Reshaping a minibinder against the acyl-CoA thioesterase YbgC

Our target is the acyl-CoA thioesterase YbgC: MSDAMPANAGNPFQWPVRVYWEDTDAGGVVYHASYLRFMERARSEWLRAMGINQSLVKESTGLAFLVREMQIDFLRAALLDDELSVSVEIKERRAASILFAQTIRRADGAELIRAKVRVACVDIHRMRPVQIPADLIPGLPPKN

We start from this 63-residue minibinder: MKEGETLEMELEGKKIEVRFEDGVVHVKIKGAFDLKTLETFIAELVKKFNLDPVGEMSLKAFS

Backbone model:
């Protein structure tokens, strides 16, 4: 759990994932959709490392982050039992959204996935984008 | 599936547009989606079009 590397200038946050049967087809090849789950876990753990409890944020503010755009390069397939490292880096911040760059690498250094993911801050009762509150996530870059 | 081809699909009552261009699967989806919905949709896309494990995909939501 605490093996995640904190983000810094040359070292983006990383989160470890082990591939299990549930992530793969019968031949042990990871489903396209499983990578989305791995990337979401890494974003969640990135928030947790910054001291942000998503369930508390939802309860107290009615806000959640939902995917709005995703660009994914599937470079190599991951396989059953692979040890993966999922990175999280902010590339851009807008008033109501954050653009993440995420890479998934296998323990041997191979790059398997390269992605950009834009998430919007949404009022879950209205299902509309809203401005990210100024104090919600410490360390966000200035708005673009 | 042919380069430049556009196909409309429906998932959960929502219109979805799929386009193949320059080796990229482009998907337009109305509104933001939670992760489970995206996972289900991608699984259906992969099955319907027999997508290779290696490739490129672009998904965009619009209001």
């Amino acid at each position: 759990m605490s093996d995640a590397m904190p983000a810094n200038a040359g070292n983006p946050f990383q989160w470890p994932v082990r591939v299990y049967w549930e992530d793969t087809d019968a031949g042990g090849v990871v489903y396209h959709a499983s990578y989305l789950r791995f990337m979401e876990r890494a974003r969640s753990e990135w928030l947790r490392a910054m001291g942000i409890n998503q369930s508390l944020v939802k309860e107290s503010t009615g806000l959640a982050f939902l995917v709005r755009e995703m660009q994914i390069d599937f470079l190599r397939a991951a396989l059953l039992d692979d040890e993966l490292s999922v990175s999280v880096e902010i590339k851009e911040r807008r008033a109501a959204s954050i653009l993440f760059a995420q890479t998934i690498r296998r323990a041997d250094g191979a790059e398997l996935i390269r992605a950009k993911v834009r998430v919007a801050c949404v009022d879950i009762h209205r299902m509309r984008p809203v401005q990210i509150p100024a104090d919600l996530i410490p360390g966000l870059p200035p708005k673009n | 599936m042919k380069e430049g081809e556009t196909l409309e699909m429906e998932l959960e009552g929502k219109k979805i547009e799929v386009r193949f261009e320059d080796g990229v699967v482009h998907v337009k989806i109305k509104g933001a989606f939670d992760l489970k919905t995206l996972e289900t949709f991608i699984a259906e896309l992969v099955k319907k079009f027999n997508l290779d494990p290696v490739g490129e995909m672009s998904l965009k939501a619009f209001s």

The site has two parts. A target helix presents H32, A33, L36, R37 and E40, and the binder's first helix lies against it through L35, E39, I42 and V46. Nearby, the target exposes a strand edge from R68 to F74, which pairs backbone to backbone with the binder's fourth strand and the loop after it, residues 55 to 61.

All the structures and outcomes here are computed, with the predicted interface being scored, and none is measured. Each round makes substitutions in the binder and compares the result with the baseline, the leading design at that point.

We begin with A32L, which ranks worse than the starting design. This loop alanine rests against the target's L66, and leucine reaches V122 as well. But the binder moves, and its G55 loses the backbone hydrogen bond to target F74, which binder V25 takes over. The extra bulk may be hard to fit without disturbing the strand pairing.

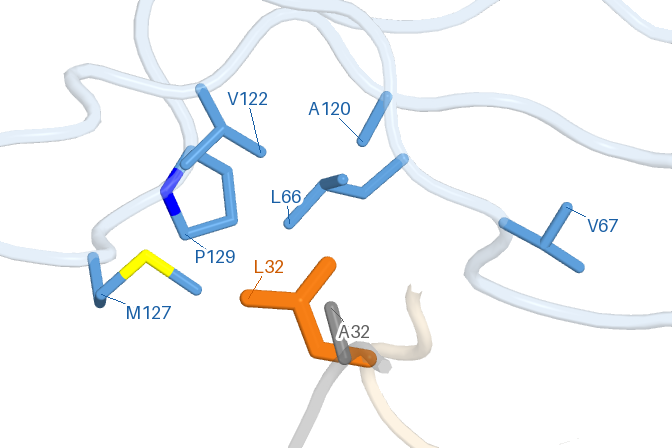
A32L with target L66, V122 and M127, showing the old side chain in gray, the new one in orange and target residues in blue. Dashes in these pictures mark polar contacts in a single prediction; some don't hold up in repeat predictions, and the text doesn't count them.

Next is E39Q, and it is predicted to be tolerated. The helix glutamate forms a salt bridge with target R37. Glutamine gives that up, stays against target A33 and hydrogen-bonds to its backbone, which may be a fair exchange. The baseline stays.

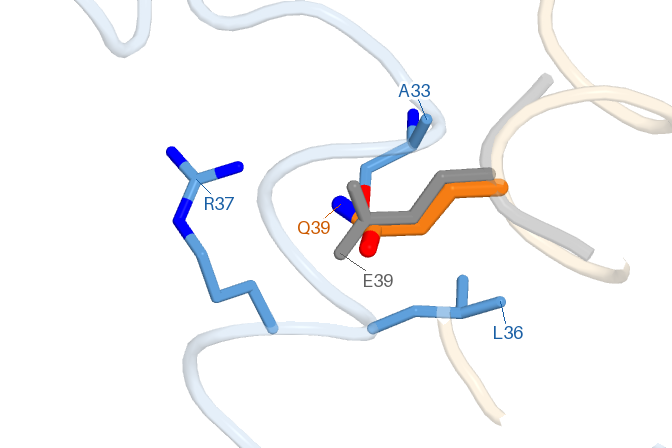
E39Q beside target A33, L36 and R37.

K60R, on the binder's pairing strand, also ranks about level. Lysine lies along the target's E69, and arginine makes a salt bridge with it. Charge pairs near solvent often gain little, since both partners must shed water. We keep lysine.

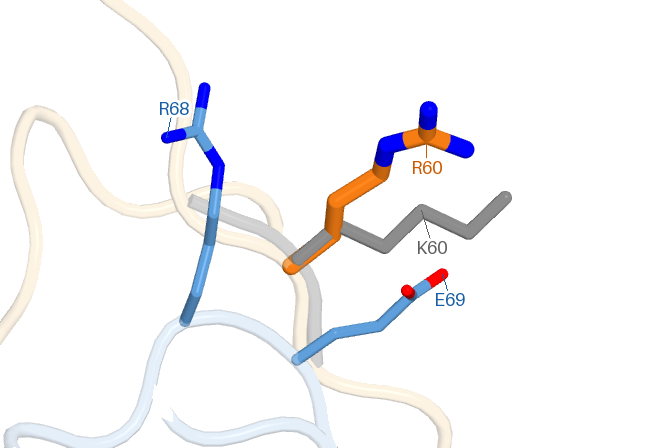
K60R with target R68 and E69.

With L59F, the design outperforms the baseline in silico. Both residues hold the backbone hydrogen bond to target M70, and the ring actually shows less direct contact with that methionine. Around it, however, binder L38 moves from target V67 to M70, binder E39 reaches target L36, and binder M57 meets target H32. The benefit may come from this repacking, and L59F enters the baseline.

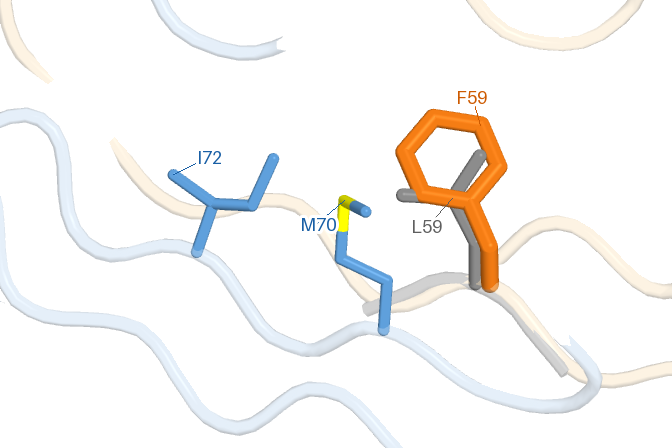
L59F near target M70 and I72.

We then try M57F, two positions back along the strand, and it is predicted to be severely damaging. Methionine touches the target's H32 and F74 while its backbone bonds to I72. Phenylalanine keeps the side-chain contacts but loses that bond. The binder is displaced, and its A61 lets go of target R68. A rigid ring apparently cannot fit where the flexible chain does.

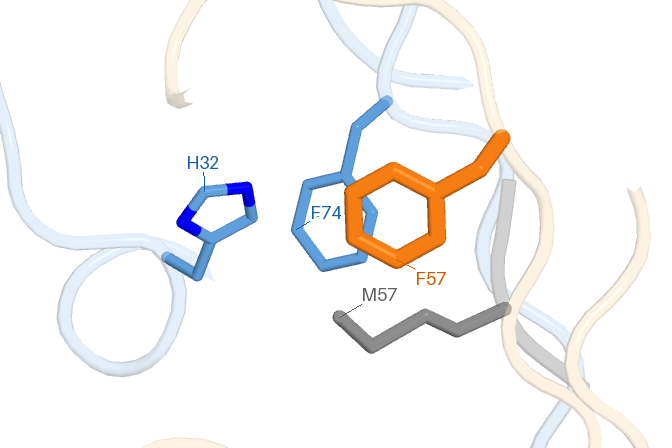
M57F with target H32 and F74, the old binder overlaid on the new pose.

Back on the helix, E39M makes no real difference to the score. Methionine covers target A33, L36 and R37 much as glutamate does, without the salt bridge. Taken with glutamine, this suggests that the negative charge is dispensable. The baseline is unchanged.

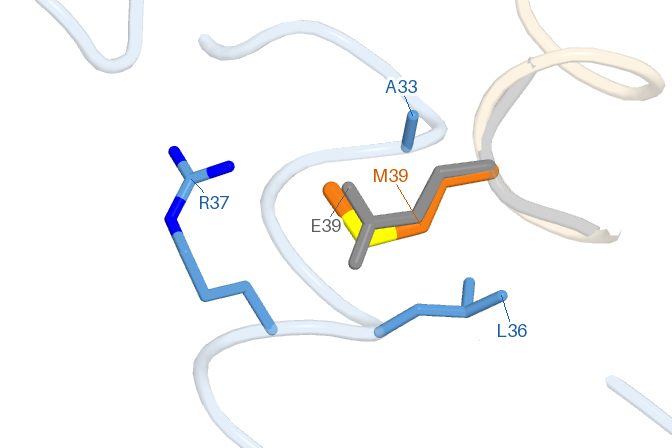
E39M against target A33, L36 and R37.

E56K reverses a charge on the strand and is superior by the score. Glutamate hydrogen-bonds to target Q71, but it also sits close to the negative D73. Lysine gives up the hydrogen bond and stays against D73. No salt bridge appears, so relief of repulsion is the likeliest explanation. We carry E56K forward alongside L59F.

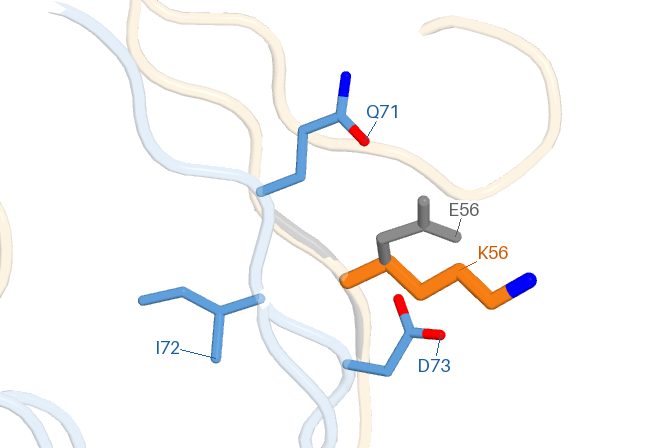
E56K beside target Q71, I72 and D73.

The pair A32L+L51V underperforms in silico. Binder A32 now only grazes target M127, whereas leucine presses against both M127 and V122. Loop position 51 hardly reaches target H32 with either side chain. The contacts don't explain the loss, though it agrees with the result for A32L alone.

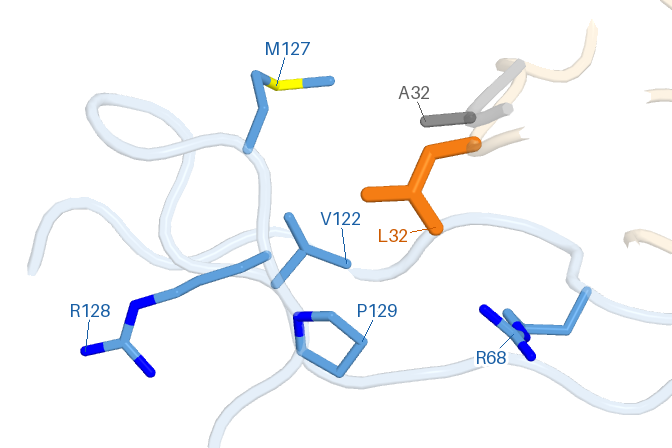
A32L with target V122, M127 and P129.

Now M57R, which ranks far worse. Arginine holds no stable contact with the target, so methionine's interactions with H32, F74 and the I72 backbone all disappear. The binder repositions, losing the hydrogen bonds from its D52 to target H32 and from its G55 to target F74. A long, charged side chain seems badly suited to this largely nonpolar spot.

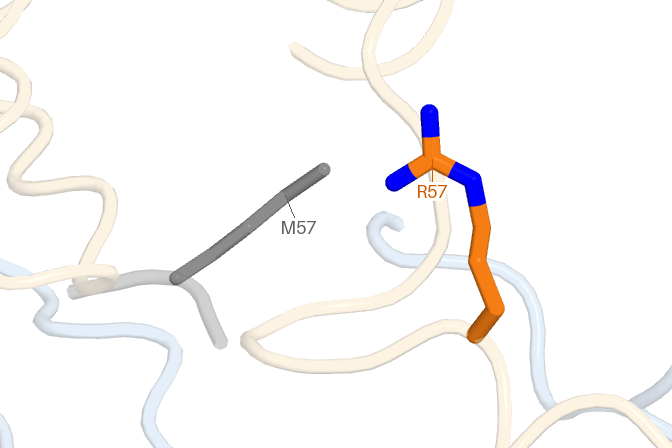
M57R, with the old binder overlaid on the new pose and no target residue near enough to draw.

V54T, in the loop leading into the strand, is predicted to be neutral. Valine touches target L75, and the similarly shaped threonine touches F74 too. The added contact brings no evident benefit, and valine stays.

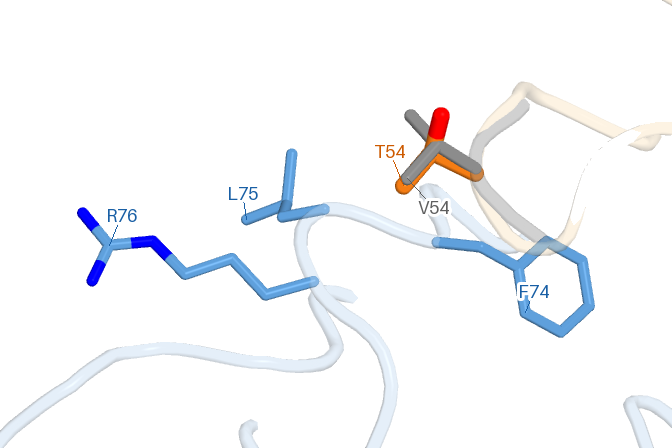
V54T near target F74, L75 and R76.

The combination G55A+F59L is markedly inferior by the score. Both positions keep their backbone bonds, to target F74 and M70 respectively. Elsewhere, binder V54 leaves target L75, and binder F33 trades its packing against target V67 and R68 for a backbone bond to V67. Undoing L59F probably costs something, and a methyl group at 55 may crowd the interface, but we cannot separate the two.

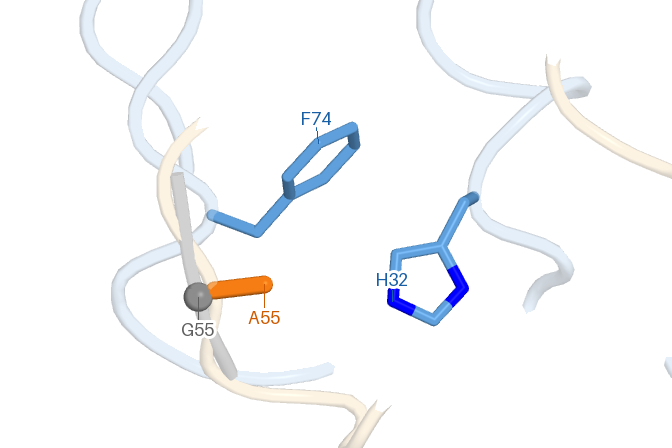
G55A with target H32 and F74.

On the helix, L38Y+E39K ranks worse than the baseline. Leucine contacts target L36 and M70, while tyrosine keeps M70 and turns to V67, hydrogen-bonding to its backbone. Binder F33 loses its hold on target V67 and R68. Lysine, meanwhile, replaces the salt bridge to target R37 with a like charge nearby. Crowding, repulsion or both could be responsible.

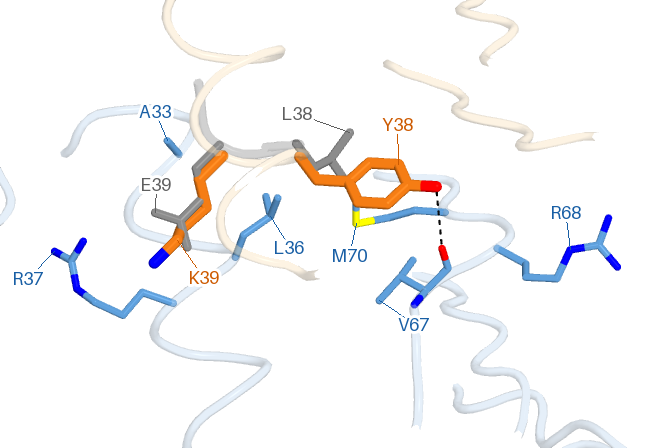
L38Y+E39K among target A33, L36, R37, V67 and M70.

V46Q+G55I underperforms by a wide margin in silico. Glutamine keeps the helix in touch with target H32 and adds a hydrogen bond to it. Isoleucine keeps the backbone bond to target F74 and adds side-chain contact. These apparent gains don't account for the outcome. Both designs that replace G55 fare very poorly, which hints at a lack of room, although each carries a second substitution.

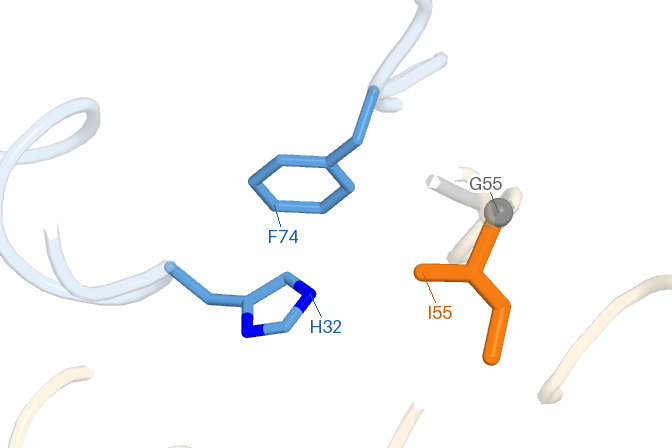
G55I with target H32 and F74.

Next comes A32V+F59Y, predicted to be damaging. Valine extends the loop's reach to target L66, V122 and M127. Tyrosine retains the backbone bond to target M70 and spreads along V67 through M70. Yet binder F33 comes away from target V67 and R68, and binder M57 from target H32. Either substitution may be gaining contacts at its neighbours' expense.

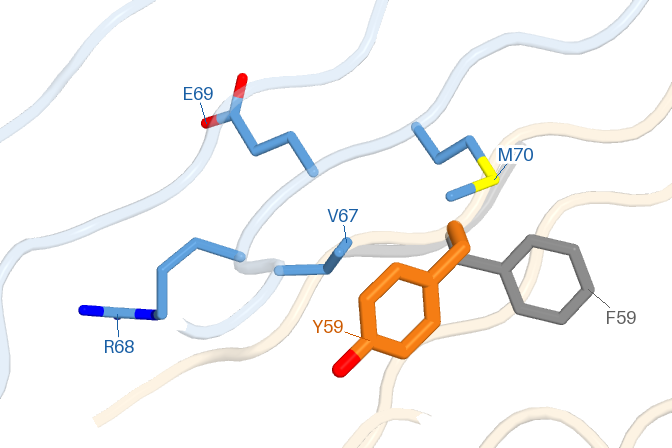
F59Y along target V67, R68, E69 and M70.

For E39K+F59Y, the ranking is far worse. Lysine stays on target A33 and L36 but loses R37 and the salt bridge, while tyrosine preserves the backbone bond to target M70. Since neutral residues at 39 are tolerated, the lost bridge alone seems an insufficient reason. The positive charge or the tyrosine hydroxyl may be unwelcome, but neither is tested alone.

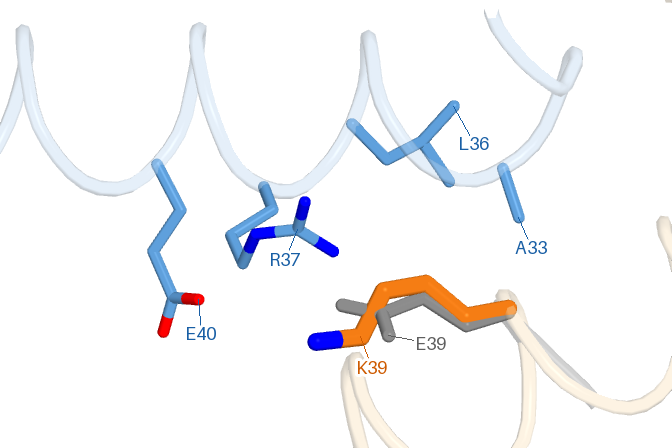
E39K beside target A33, L36, R37 and E40.

F33V+P53Y changes two loops and is predicted to be advantageous. At 33, phenylalanine lies against target V67 and R68, whereas valine only skims L66 and V67. At 53, proline's faint contacts give way to a tyrosine resting on target V29 and A77. Binder F62 now engages target R68 and P129, and binder A32 settles on M127, though binder L38 leaves target L36 and binder V54 loosens from target L75. Tyrosine may cover spare nonpolar surface while valine makes room for F62. The credit belongs to the pair, and both join the baseline.

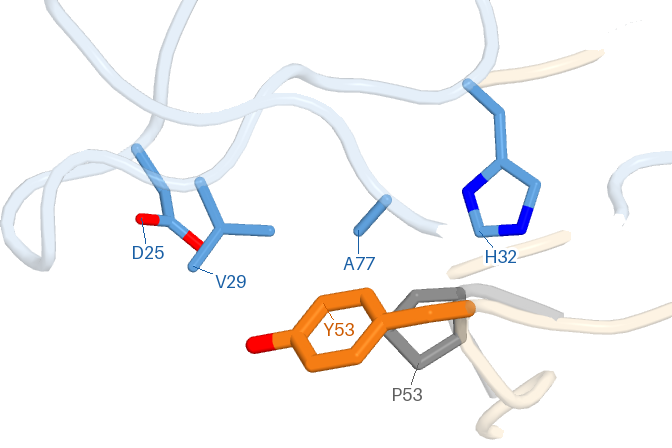
P53Y with target D25, V29, H32 and A77.

I42V shortens a helix side chain and ranks about the same. Valine still meets target H32, A33 and L36, as isoleucine does. Binder Y53 gains a hydrogen bond to target H32 through backbone, while binder E39 loses packing against target A33 and R37. These small adjustments may offset each other, and we retain isoleucine.

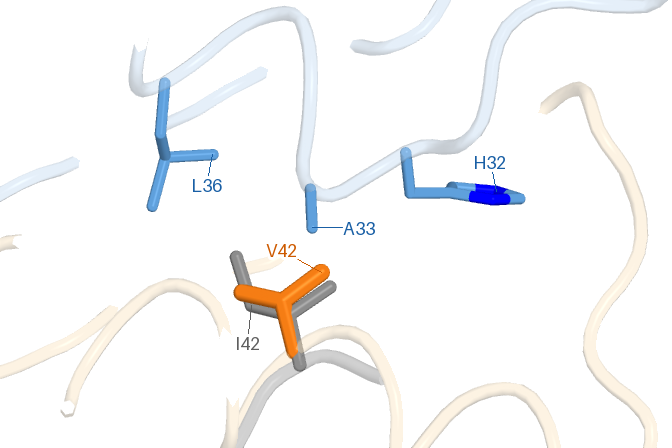
I42V against target H32, A33 and L36.

We revisit V54T on this newer baseline, and it is again predicted to be tolerated. Valine now only brushes target F74 and L75, and threonine sits more firmly against both. As before, closer contact here does not improve the ranking, so it is not adopted.

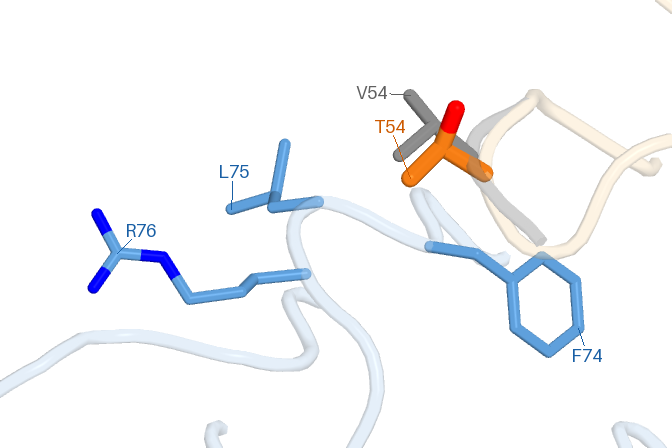
V54T with target F74, L75 and R76.

The best design overall therefore carries F33V+P53Y+E56K+L59F. It ranks far better than the start, and its interface is predicted with confidence.

Its sequence is: MKEGETLEMELEGKKIEVRFEDGVVHVKIKGAVDLKTLETFIAELVKKFNLDYVGKMSFKAFS

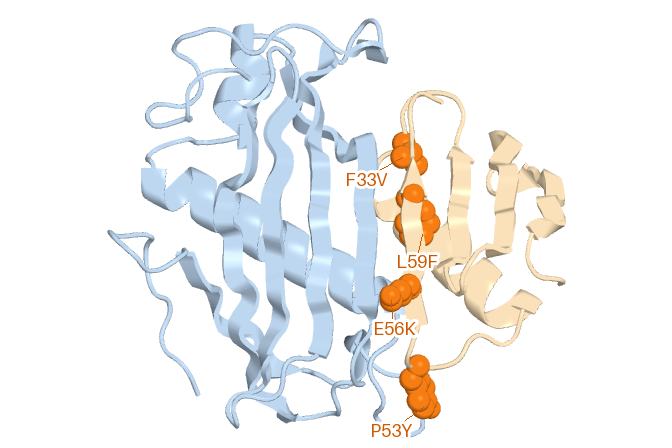
The whole final complex, with the target in pale blue, the binder in pale orange and the side chains that differ from the start as orange spheres.

So what does this target want? The predictions favor a binder that keeps its strand paired with the target's, with binder positions 55, 57, 59 and 61 bonding to the backbone of target F74, I72, M70 and R68. They favor flexible, nonpolar methionine at 57, where phenylalanine and arginine both displace the binder. At 59 they favor phenylalanine over leucine, and at 56, facing target D73, lysine over glutamate. Glycine is the safest choice at 55, although the evidence comes only from paired substitutions.

On the binder's helix, the modelled interface rests on nonpolar side chains at 35, 38, 42 and 46, covering the target's H32, A33, L36 and V67. Valine serves as well as isoleucine at 42, and position 39 accepts glutamate, glutamine or methionine. In the loops, the predictions favor a small residue at 32, and valine at 33 together with tyrosine at 53. In that arrangement the tyrosine covers target V29 and A77, and binder F62 reaches target R68, V122 and P129.

They argue against added bulk at 32 and, less firmly, against lysine at 39 facing target R37 or tyrosine at 59. Extra contacts alone, like the salt bridge at 60 or threonine's closer fit at 54, bring no predicted gain. What the predictions favor is side chains that fit their surroundings and leave the strand pairing intact.